Interviewer: The target is an antitoxin SocA-like Panacea domain-containing protein from Alphaproteobacteria: MTRFEFDWEKAIQAIDYIASLRPGLTQYYIGKVMFFADREHLIDFGRPISGDKYVAMEHGPVPSAIRDLLKTDTGYPDEIVDQLNGRLDIKPDGNKQHVFSKGVNDFPRLSGSDKAYLQASLDKYGAMSFTQLKAVSHKDPAYEAAWAKAGAANEMDVELWFDDFEDPDLAKAQLRENTQCIA

The starting nanobody, numbered sequentially along its chain, is: QVQLVESGGGLVQAGGSLRLSCAASGRTYILRFYGWFRQAPGKEREIVGAINWFIGEPYYADSVRGRVTISRDYAQNTVYLQMNSLKPEDTAVYYCAARRRAFFNGFYDEKNYDYWGQGTQVTVSS

The predicted pose of the binder on its target:
């Protein structure tokens, strides 16, 4: 299964960018906006934005490492948590986490295309109701395949997004080659 | 499967403006990139411009830069070509085309577009 290296610093800046444009989104919405931005950027450029792994859960695709970044009191080294806290103010409300930018307003890890795809995902998917967003995320072919497997939180296969390409085998081969290239 | 229908063509005087529409229907979720092409009498078909469907970023041929705008409407699955300051040499059949993307490459080349409309005539009088 094709996997990319997770870039926690870039992911934090991506979340900060989203929150600077739309303050107070829940972790659910942040996760879905990131999912569609990562998917579309991968399809168009052959690389993701965050490099996160997506798993199929009841309410749609979930970014594994980003989900953990947005939890209070979880798992990450102090260096990463300090960077997160320097950029984001995460306010719990029951089982929800509302995400706010602290206004650093500088995103050196995000390329122009990263920002454009985050913005476009936010505009399209961030405006949907919970029910609409859940429904559209369930229709994703990589989600459907992972959800159909036995077990919980099965990893989504990003190569399935390339089945509609003119030459899927060539596109998938290029995708695998891209995961080995650090330019 | 996928159908593209152009509209908005017609006769217009030099210096005037015209807006063309391309309505997409069918399996449009596979379409990643739309292009506008034109073919003047006796000439080869040429690109006017193109747009990335997801981010809405347009690209324009040098011959029309500054005079045209390409945009899209998510809700109507429609792409627009706004043409201003029209000249007699803009007289052509204008085609909408769409493609599945295999990564950024070759959007200038009509061979990379999978689906085509039937075209709409634009005539610019002196």
């Amino acid at each position: 299964m094709t996997r990319f290296e997770f870039d926690w610093e870039k992911a934090i800046q991506a979340i900060d960018y989203i929150a600077s444009l739309r303050p107070g989104l829940t972790q659910y919405y942040i996760g879905k906006v990131m999912f569609f931005a990562d998917r579309e950027h991968l399809i168009d450029f052959g690389r993701p934005i965050s490099g996160d792994k997506y798993v199929a859960m009841e309410h749609g695709p979930v970014p594994s490492a980003i989900r953990d970044l947005l939890k209070t009191d979880t798992g990450y080294p102090d260096e990463i948590v300090d960077q997160l806290n320097g950029r984001l103010d995460i306010k719990p409300d029951g089982n929800k986490q509302h995400v706010f930018s602290k206004g650093v307003n500088d995103f050196p890890r995000l390329s122009g295309s990263d920002k454009a795809y985050l913005q476009a995902s936010l505009d399209k998917y961030g405006a949907m109701s919970f029910t609409q967003l859940k429904a559209v995320s369930h229709k994703d072919p990589a989600y459907e395949a992972a959800w159909a497997k036995a077990g919980a939180a099965n990893e989504m296969d990003v190569e399935l997004w390339f089945d509609d390409f003119e030459d899927p085998d060539l596109a998938k081969a290029q995708l695998r080659e891209n995961t080995q290239c650090i330019a | 499967q996928v159908q593209l229908v152009e509209s908005g063509g017609g006769l217009v005087q030099a210096g005037g403006s015209l807006r063309l529409s391309c309505a997409a229907s069918g399996r449009t979720y596979i379409l990643r990139f739309y292009g506008w092409f034109r073919q003047a009498p006796g000439k080869e078909r040429e690109i006017v411009g193109a747009i990335n469907w997801f981010i809405g970023e347009p690209y324009y041929a040098d011959s029309v830069r500054g005079r045209v705008t390409i945009s899209r409407d998510y809700a109507q699955n429609t792409v627009y070509l706004q043409m201003n300051s029209l000249k007699p040499e803009d007289t052509a059949v204008y085609y909408c085309a769409a493609r599945r993307r295999a990564f950024f490459n070759g959007f200038y080349d009509e061979k990379n577009y999978d689906y085509w409309g039937q075209g709409t005539q634009v005539t610019v009088s002196s």

Designer: Every structure and effect here is computed rather than measured, and comes from comparing predicted interfaces.

Interviewer: What happens when the binder's Ala102, in CDR3, changes to Gly?

Designer: Predicted affinity is higher. Ala102 rests against the target's Phe165, whereas glycine only grazes that ring and the target's Ile43 and Asp44. Its neighbors gain, though: the binder's Arg101 hydrogen-bonds to the backbone of target Trp161, and the binder's Phe103 reaches target Ile43. Losing the methyl group may give the loop room or flexibility to settle closer. Gly102 joins the running best.

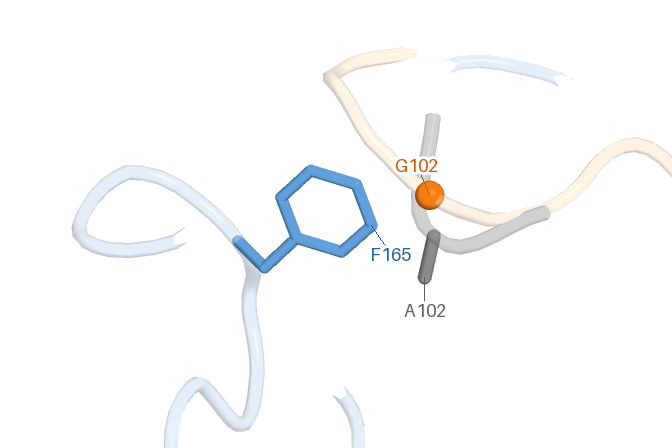
Ala102 to Gly beside target Phe165, with the old side chain in gray, the new one in orange and target residues in blue. Only one of the repeated predictions is pictured each time, with dashes for its possible hydrogen bonds; a bond that most other predictions lack is treated as absent in the text.

Interviewer: And Ile30 to Ser, in CDR1?

Designer: Computed binding goes down sharply. Ile30 lies against Asp164, in a target loop, and with serine the model cannot place the binder reliably. A small polar side chain may be too little to fill that space. Ile30 stays.

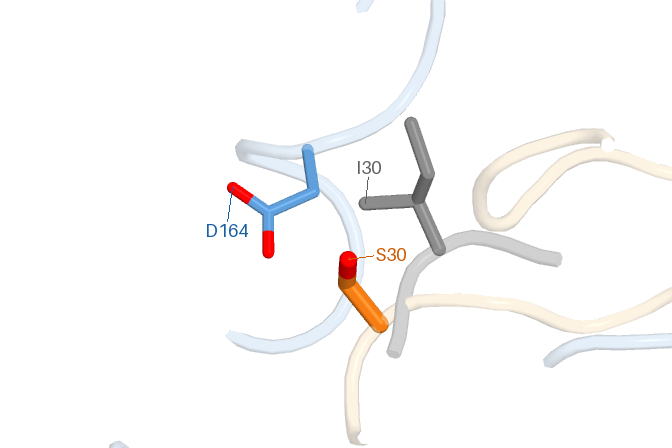
Ile30 to Ser, with target Asp164.

Interviewer: Also in CDR1, what does Arg32 to Tyr do?

Designer: It is predicted to be strongly deleterious. Arg32 forms salt bridges with Glu40 and Asp44 on a target helix and leans on Ile43 there. The tyrosine design has no dependable binding mode, plausibly because a neutral ring cannot balance those carboxylates. The change is dropped.

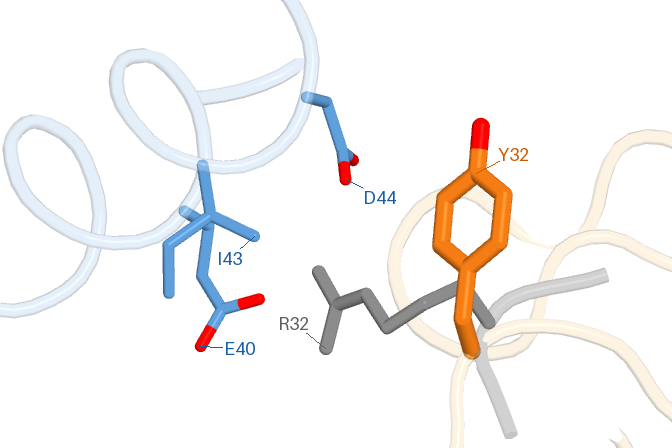
Arg32 to Tyr, with target Glu40, Ile43 and Asp44.

Interviewer: How about Ile30 to Leu?

Designer: That is predicted to be neutral. Leucine meets target Asp164 just as isoleucine does. Set beside the serine result, this suggests that hydrophobic bulk matters here more than where the side chain branches. The running best keeps Ile30.

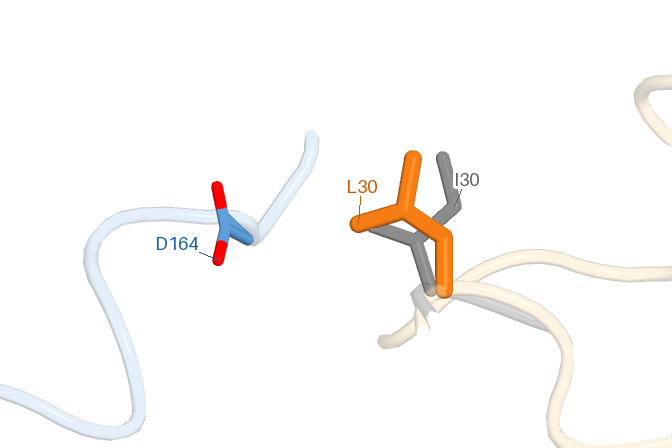
Ile30 to Leu, with target Asp164.

Interviewer: What if Arg32 to Tyr is combined with Phe104 to Pro, in CDR3?

Designer: Predicted affinity is far lower, and the binder's placement is uncertain. Besides removing the Arg32 salt bridges, this design alters a residue whose backbone hydrogen-bonds to the backbone of target Asp44. Proline has no amide hydrogen and restricts the loop's shape, which could disturb that pairing. But Tyr32 alone already does severe damage, so proline's share is unknown. Neither change is kept.

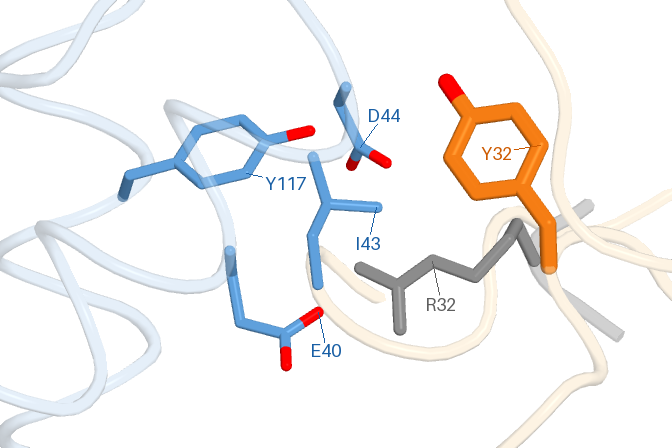
Arg32 to Tyr, with target Glu40, Ile43, Asp44 and Tyr117.

Interviewer: And Arg32 to Tyr together with Ile55 to Thr, in CDR2?

Designer: Computed binding goes down. Tyr32 touches target Asp44 without the salt bridges. Ile55 covers Ala116, Tyr117 and Ala120 on another target helix, and Thr55 here keeps Ala116 and Tyr117. The binder's Arg101 gives up its bond to target Trp161 and pairs with Glu40 and Asp44 instead, while the binder's Phe103 loses target Ile43 and Phe165. My reading is that the acidic patch recruits a substitute arginine at a cost to CDR3. The running best is unchanged.

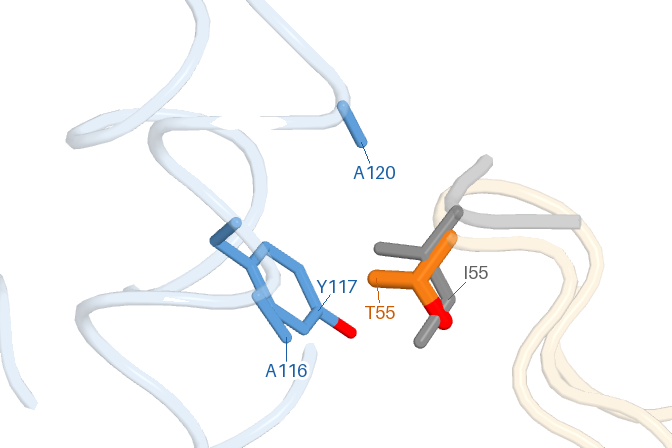
Ile55 to Thr, with target Ala116, Tyr117 and Ala120.

Interviewer: What comes of Ile55 to Asp with Phe103 to Ile?

Designer: The pair is predicted to be highly deleterious, with no trustworthy complex to inspect. Phe103, in CDR3, sits among the target's Ile43, Phe45, Gly46, Phe162, Phe165, Ala171 and Gln174. Isoleucine may be too small for this largely hydrophobic pocket, while aspartate brings a charge to the nonpolar surface around target Ala116 and Ala120. Either or both could be responsible, and both are discarded.

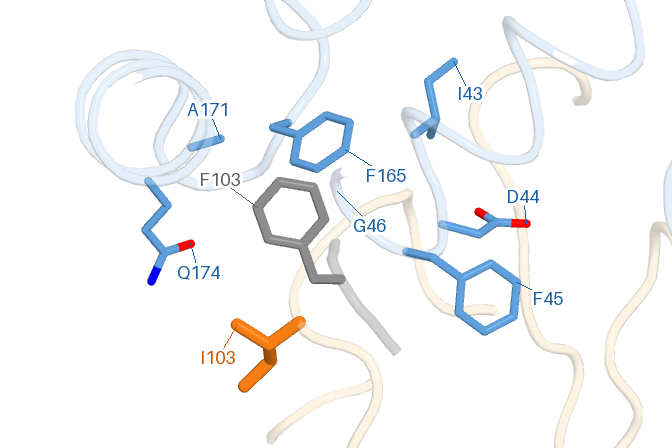
Phe103 to Ile, with target Ile43, Asp44, Phe45, Gly46, Phe165, Ala171 and Gln174.

Interviewer: How does Phe54 to Arg, in CDR2, fare?

Designer: Predicted affinity is much lower. The Phe54 ring lodges against the target's Glu40, Tyr117, Ala120 and Ser121, and with arginine the model finds no convincing arrangement. Although Glu40 offers an opposite charge, the site seems to prefer a flat, nonpolar ring between its helices. Phe54 remains.

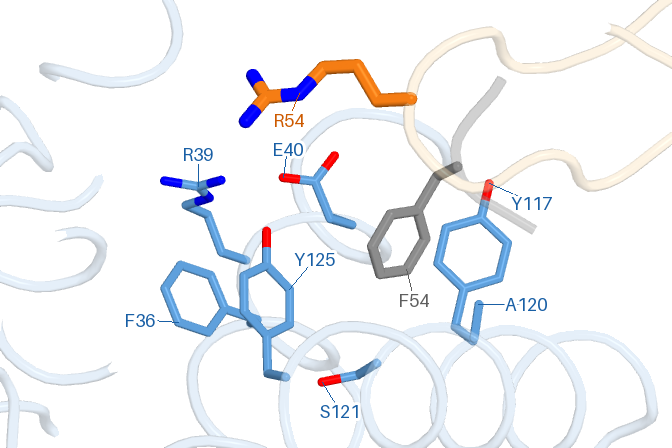
Phe54 to Arg, with target Phe36, Arg39, Glu40, Tyr117, Ala120, Ser121 and Tyr125.

Interviewer: What about Asp114 to Arg, in CDR3?

Designer: Computed binding goes down. Asp114 sits near the target's Glu166, which is also negative, and arginine does turn that repulsion into a salt bridge. Elsewhere, however, the binder's Arg27 loses its salt bridge with target Asp164, Arg32 loses contact with target Ile43, and Arg101 loses its bond to target Trp161. Those losses appear to outweigh the local gain, so Asp114 is retained.

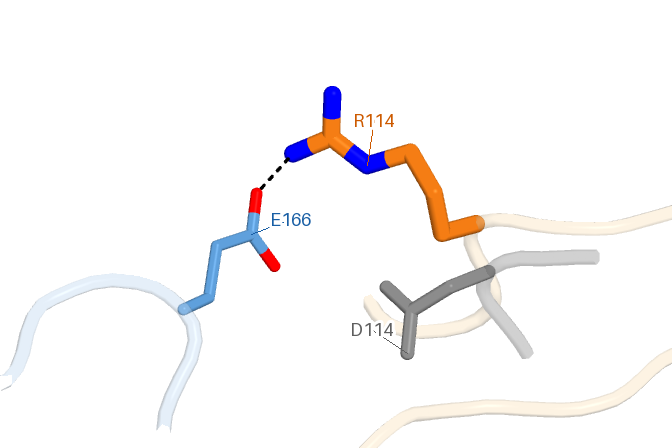
Asp114 to Arg, with target Glu166.

Interviewer: And Phe103 to Gln?

Designer: On its own, this change is predicted to be severely deleterious. The ring that fills the pocket lined by target Phe45, Phe162 and Phe165 is gone, and the model no longer settles on a way to dock the binder. A flexible polar amide is probably a poor match for those aromatic walls. Phe103 stays.

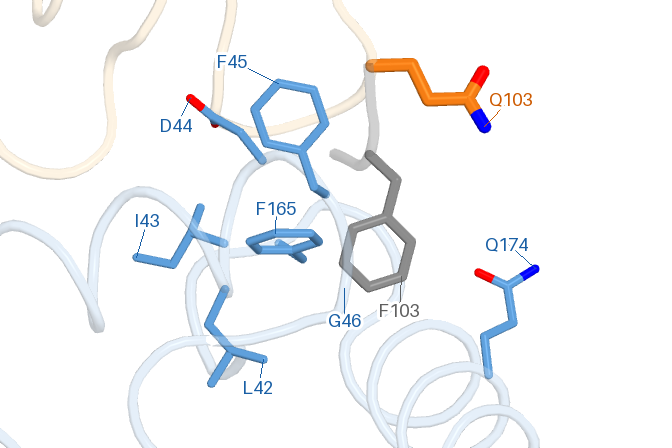
Phe103 to Gln, with target Leu42, Ile43, Asp44, Phe45, Gly46, Phe165 and Gln174.

Interviewer: What is the effect of Gly102 to Lys?

Designer: Predicted affinity is far lower. Glycine just brushes target Ile43, Asp44 and Phe165, and the lysine design yields no reliable structure of the complex. Since glycine also beats alanine, I infer that this spot needs to stay small or flexible, even with acidic target residues nearby. Gly102 is kept.

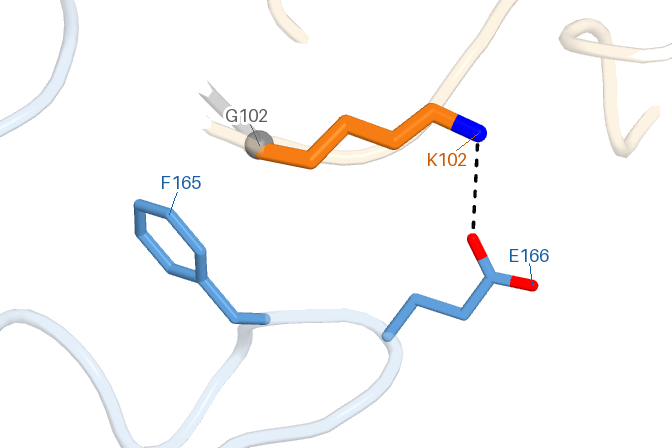
Gly102 to Lys, with target Phe165 and Glu166.

Interviewer: What does Ile55 to Thr do by itself?

Designer: It is predicted to be beneficial. Threonine, branched like isoleucine but smaller, keeps the contacts with target Ala116, Tyr117 and Ala120, and the binder's Arg101 gains a salt bridge with target Asp164. The contacts at position 55 don't explain the improvement, though the result does point to Tyr32 as the liability in the earlier pairing. Thr55 enters the running best.

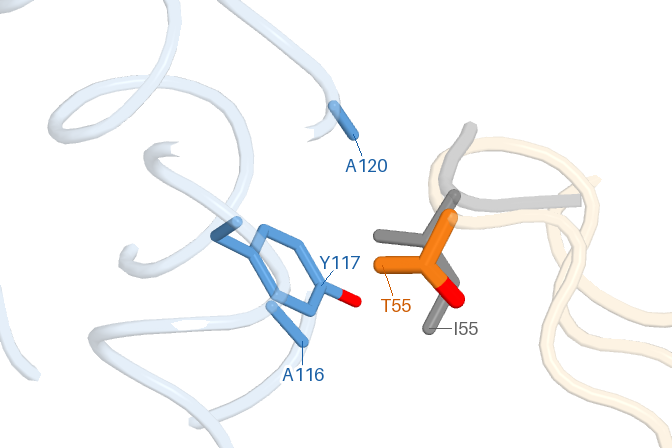
Ile55 to Thr, with target Ala116, Tyr117 and Ala120.

Interviewer: How about Ile30 to Leu along with Tyr108 to Val, in CDR3?

Designer: Computed binding goes up. In the running best, Ile30 now only skims target Asp164, and leucine makes fuller contact. Neither tyrosine nor valine at 108 touches the target consistently, so any effect there is probably indirect. Leu30 alone is neutral in the earlier background and Val108 has no separate test, so I can't assign the credit. Both are carried forward.

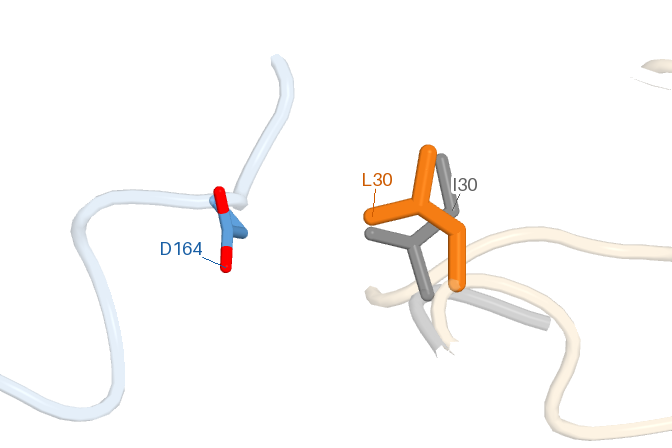
Ile30 to Leu, with target Asp164.

Interviewer: And Arg101 to His, in CDR3?

Designer: Predicted affinity is lower. In the running best, Arg101 lies against target Ile43 and Phe165. Histidine holds on to Phe165 but loses Ile43, and a new contact between the binder's Phe54 and target Tyr125 doesn't make up the difference. Arginine's reach, and perhaps its charge on this acidic surface, seem useful. It stays.

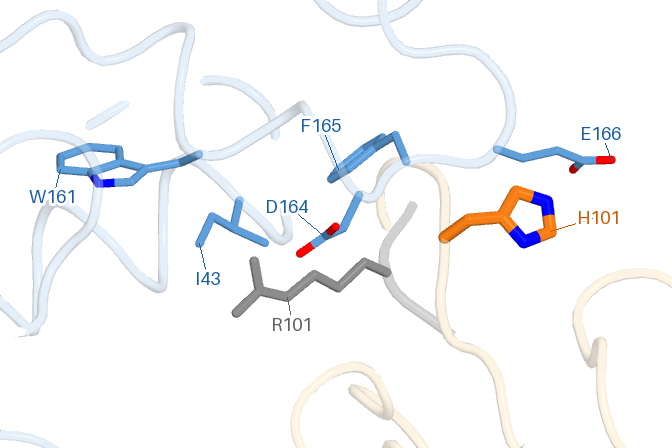
Arg101 to His, with target Ile43, Trp161, Asp164, Phe165 and Glu166.

Interviewer: What happens with Phe103 to His?

Designer: The change is predicted to be deleterious. Histidine gives up the pocket, making only glancing contact with target Ile43 and Asp44, and the whole binder shifts. Its Leu30 moves from target Asp164 to Phe165, its Arg100 trades a backbone hydrogen bond with Asp164 for a salt bridge with Glu166, and its Phe33 leaves Asp44 as Arg32 presses closer. A smaller, more polar ring is apparently not enough to hold the binder in position, so Phe103 is retained.

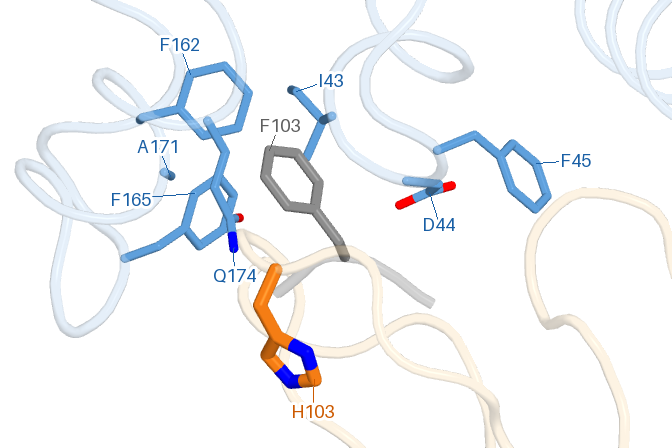
Phe103 to His, with target Ile43, Asp44, Phe45, Phe162, Phe165, Ala171 and Gln174.

Interviewer: What about Arg32 to Lys together with Thr55 to Leu?

Designer: Computed binding goes down steeply. Lysine touches target Asp44 but, despite its charge, forms neither of arginine's salt bridges, and the binder's Arg101 again takes over Glu40 and Asp44. Leu55 keeps target Ala116 and Tyr117 but misses Ala120. The binder also loses the hydrogen bonds from Asn52 to target Tyr117 and from Arg100 to target Asp164, plus Phe33's contact with Asp44, while its framework Tyr74 gains target Lys124. Lysine may lack arginine's span and leucine may fit the helix poorly, but their effects can't be separated. Neither is adopted.

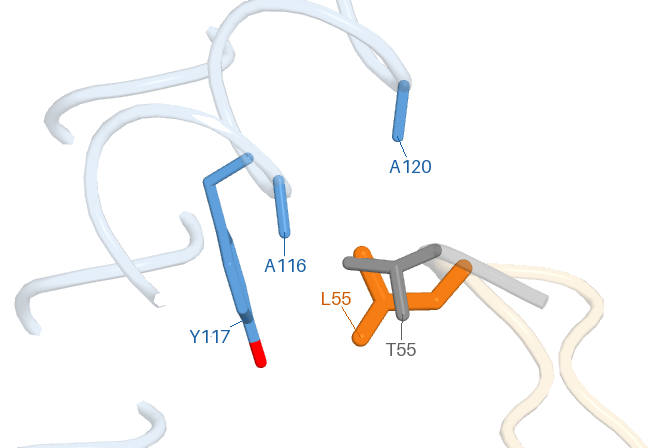
Thr55 to Leu, with target Ala116, Tyr117 and Ala120.

Interviewer: Which design comes out best overall?

Designer: The one carrying Ile30 to Leu, Ile55 to Thr, Ala102 to Gly and Tyr108 to Val. Its predicted affinity is far higher than the starting nanobody's, and its interface is modelled with confidence. Its sequence is: QVQLVESGGGLVQAGGSLRLSCAASGRTYLLRFYGWFRQAPGKEREIVGAINWFTGEPYYADSVRGRVTISRDYAQNTVYLQMNSLKPEDTAVYYCAARRRGFFNGFVDEKNYDYWGQGTQVTVSS

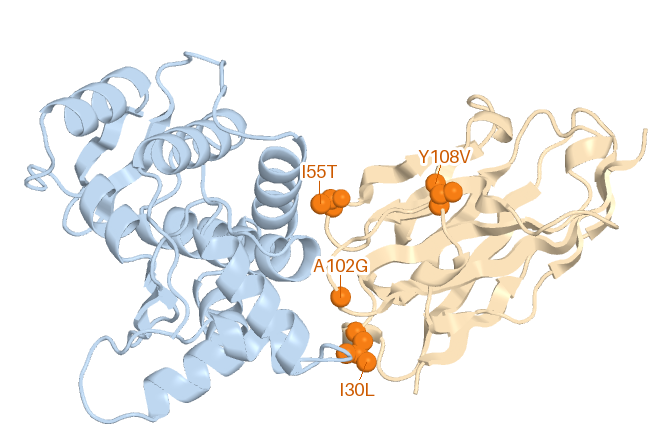
The whole final complex, with the target in pale blue, the binder in pale orange and the side chains that differ from the start as orange spheres.

Interviewer: So what does this target want from a binder?

Designer: The predictions favor Phe103 in the hydrophobic pocket around target Phe45, Phe162 and Phe165, Arg32 bridging target Glu40 and Asp44, and Phe54 against target Tyr117 and Ala120. Around these anchors they favor glycine at binder position 102, arginine at 101, threonine at 55, and leucine or isoleucine at 30. The best design also keeps hydrogen bonds from Asn52 to target Tyr117, from Arg100 to the Asp164 backbone, and between the Phe104 and Asp44 backbones, though none is tested in isolation.

They argue against polar or charged replacements for the anchoring phenylalanines, giving up Arg32, adding bulk at 102 and putting serine at 30. They also caution against adding positive charge just because the target is acidic: arginine at 54 or 114 and lysine at 102 all lower predicted affinity, even where a new salt bridge forms.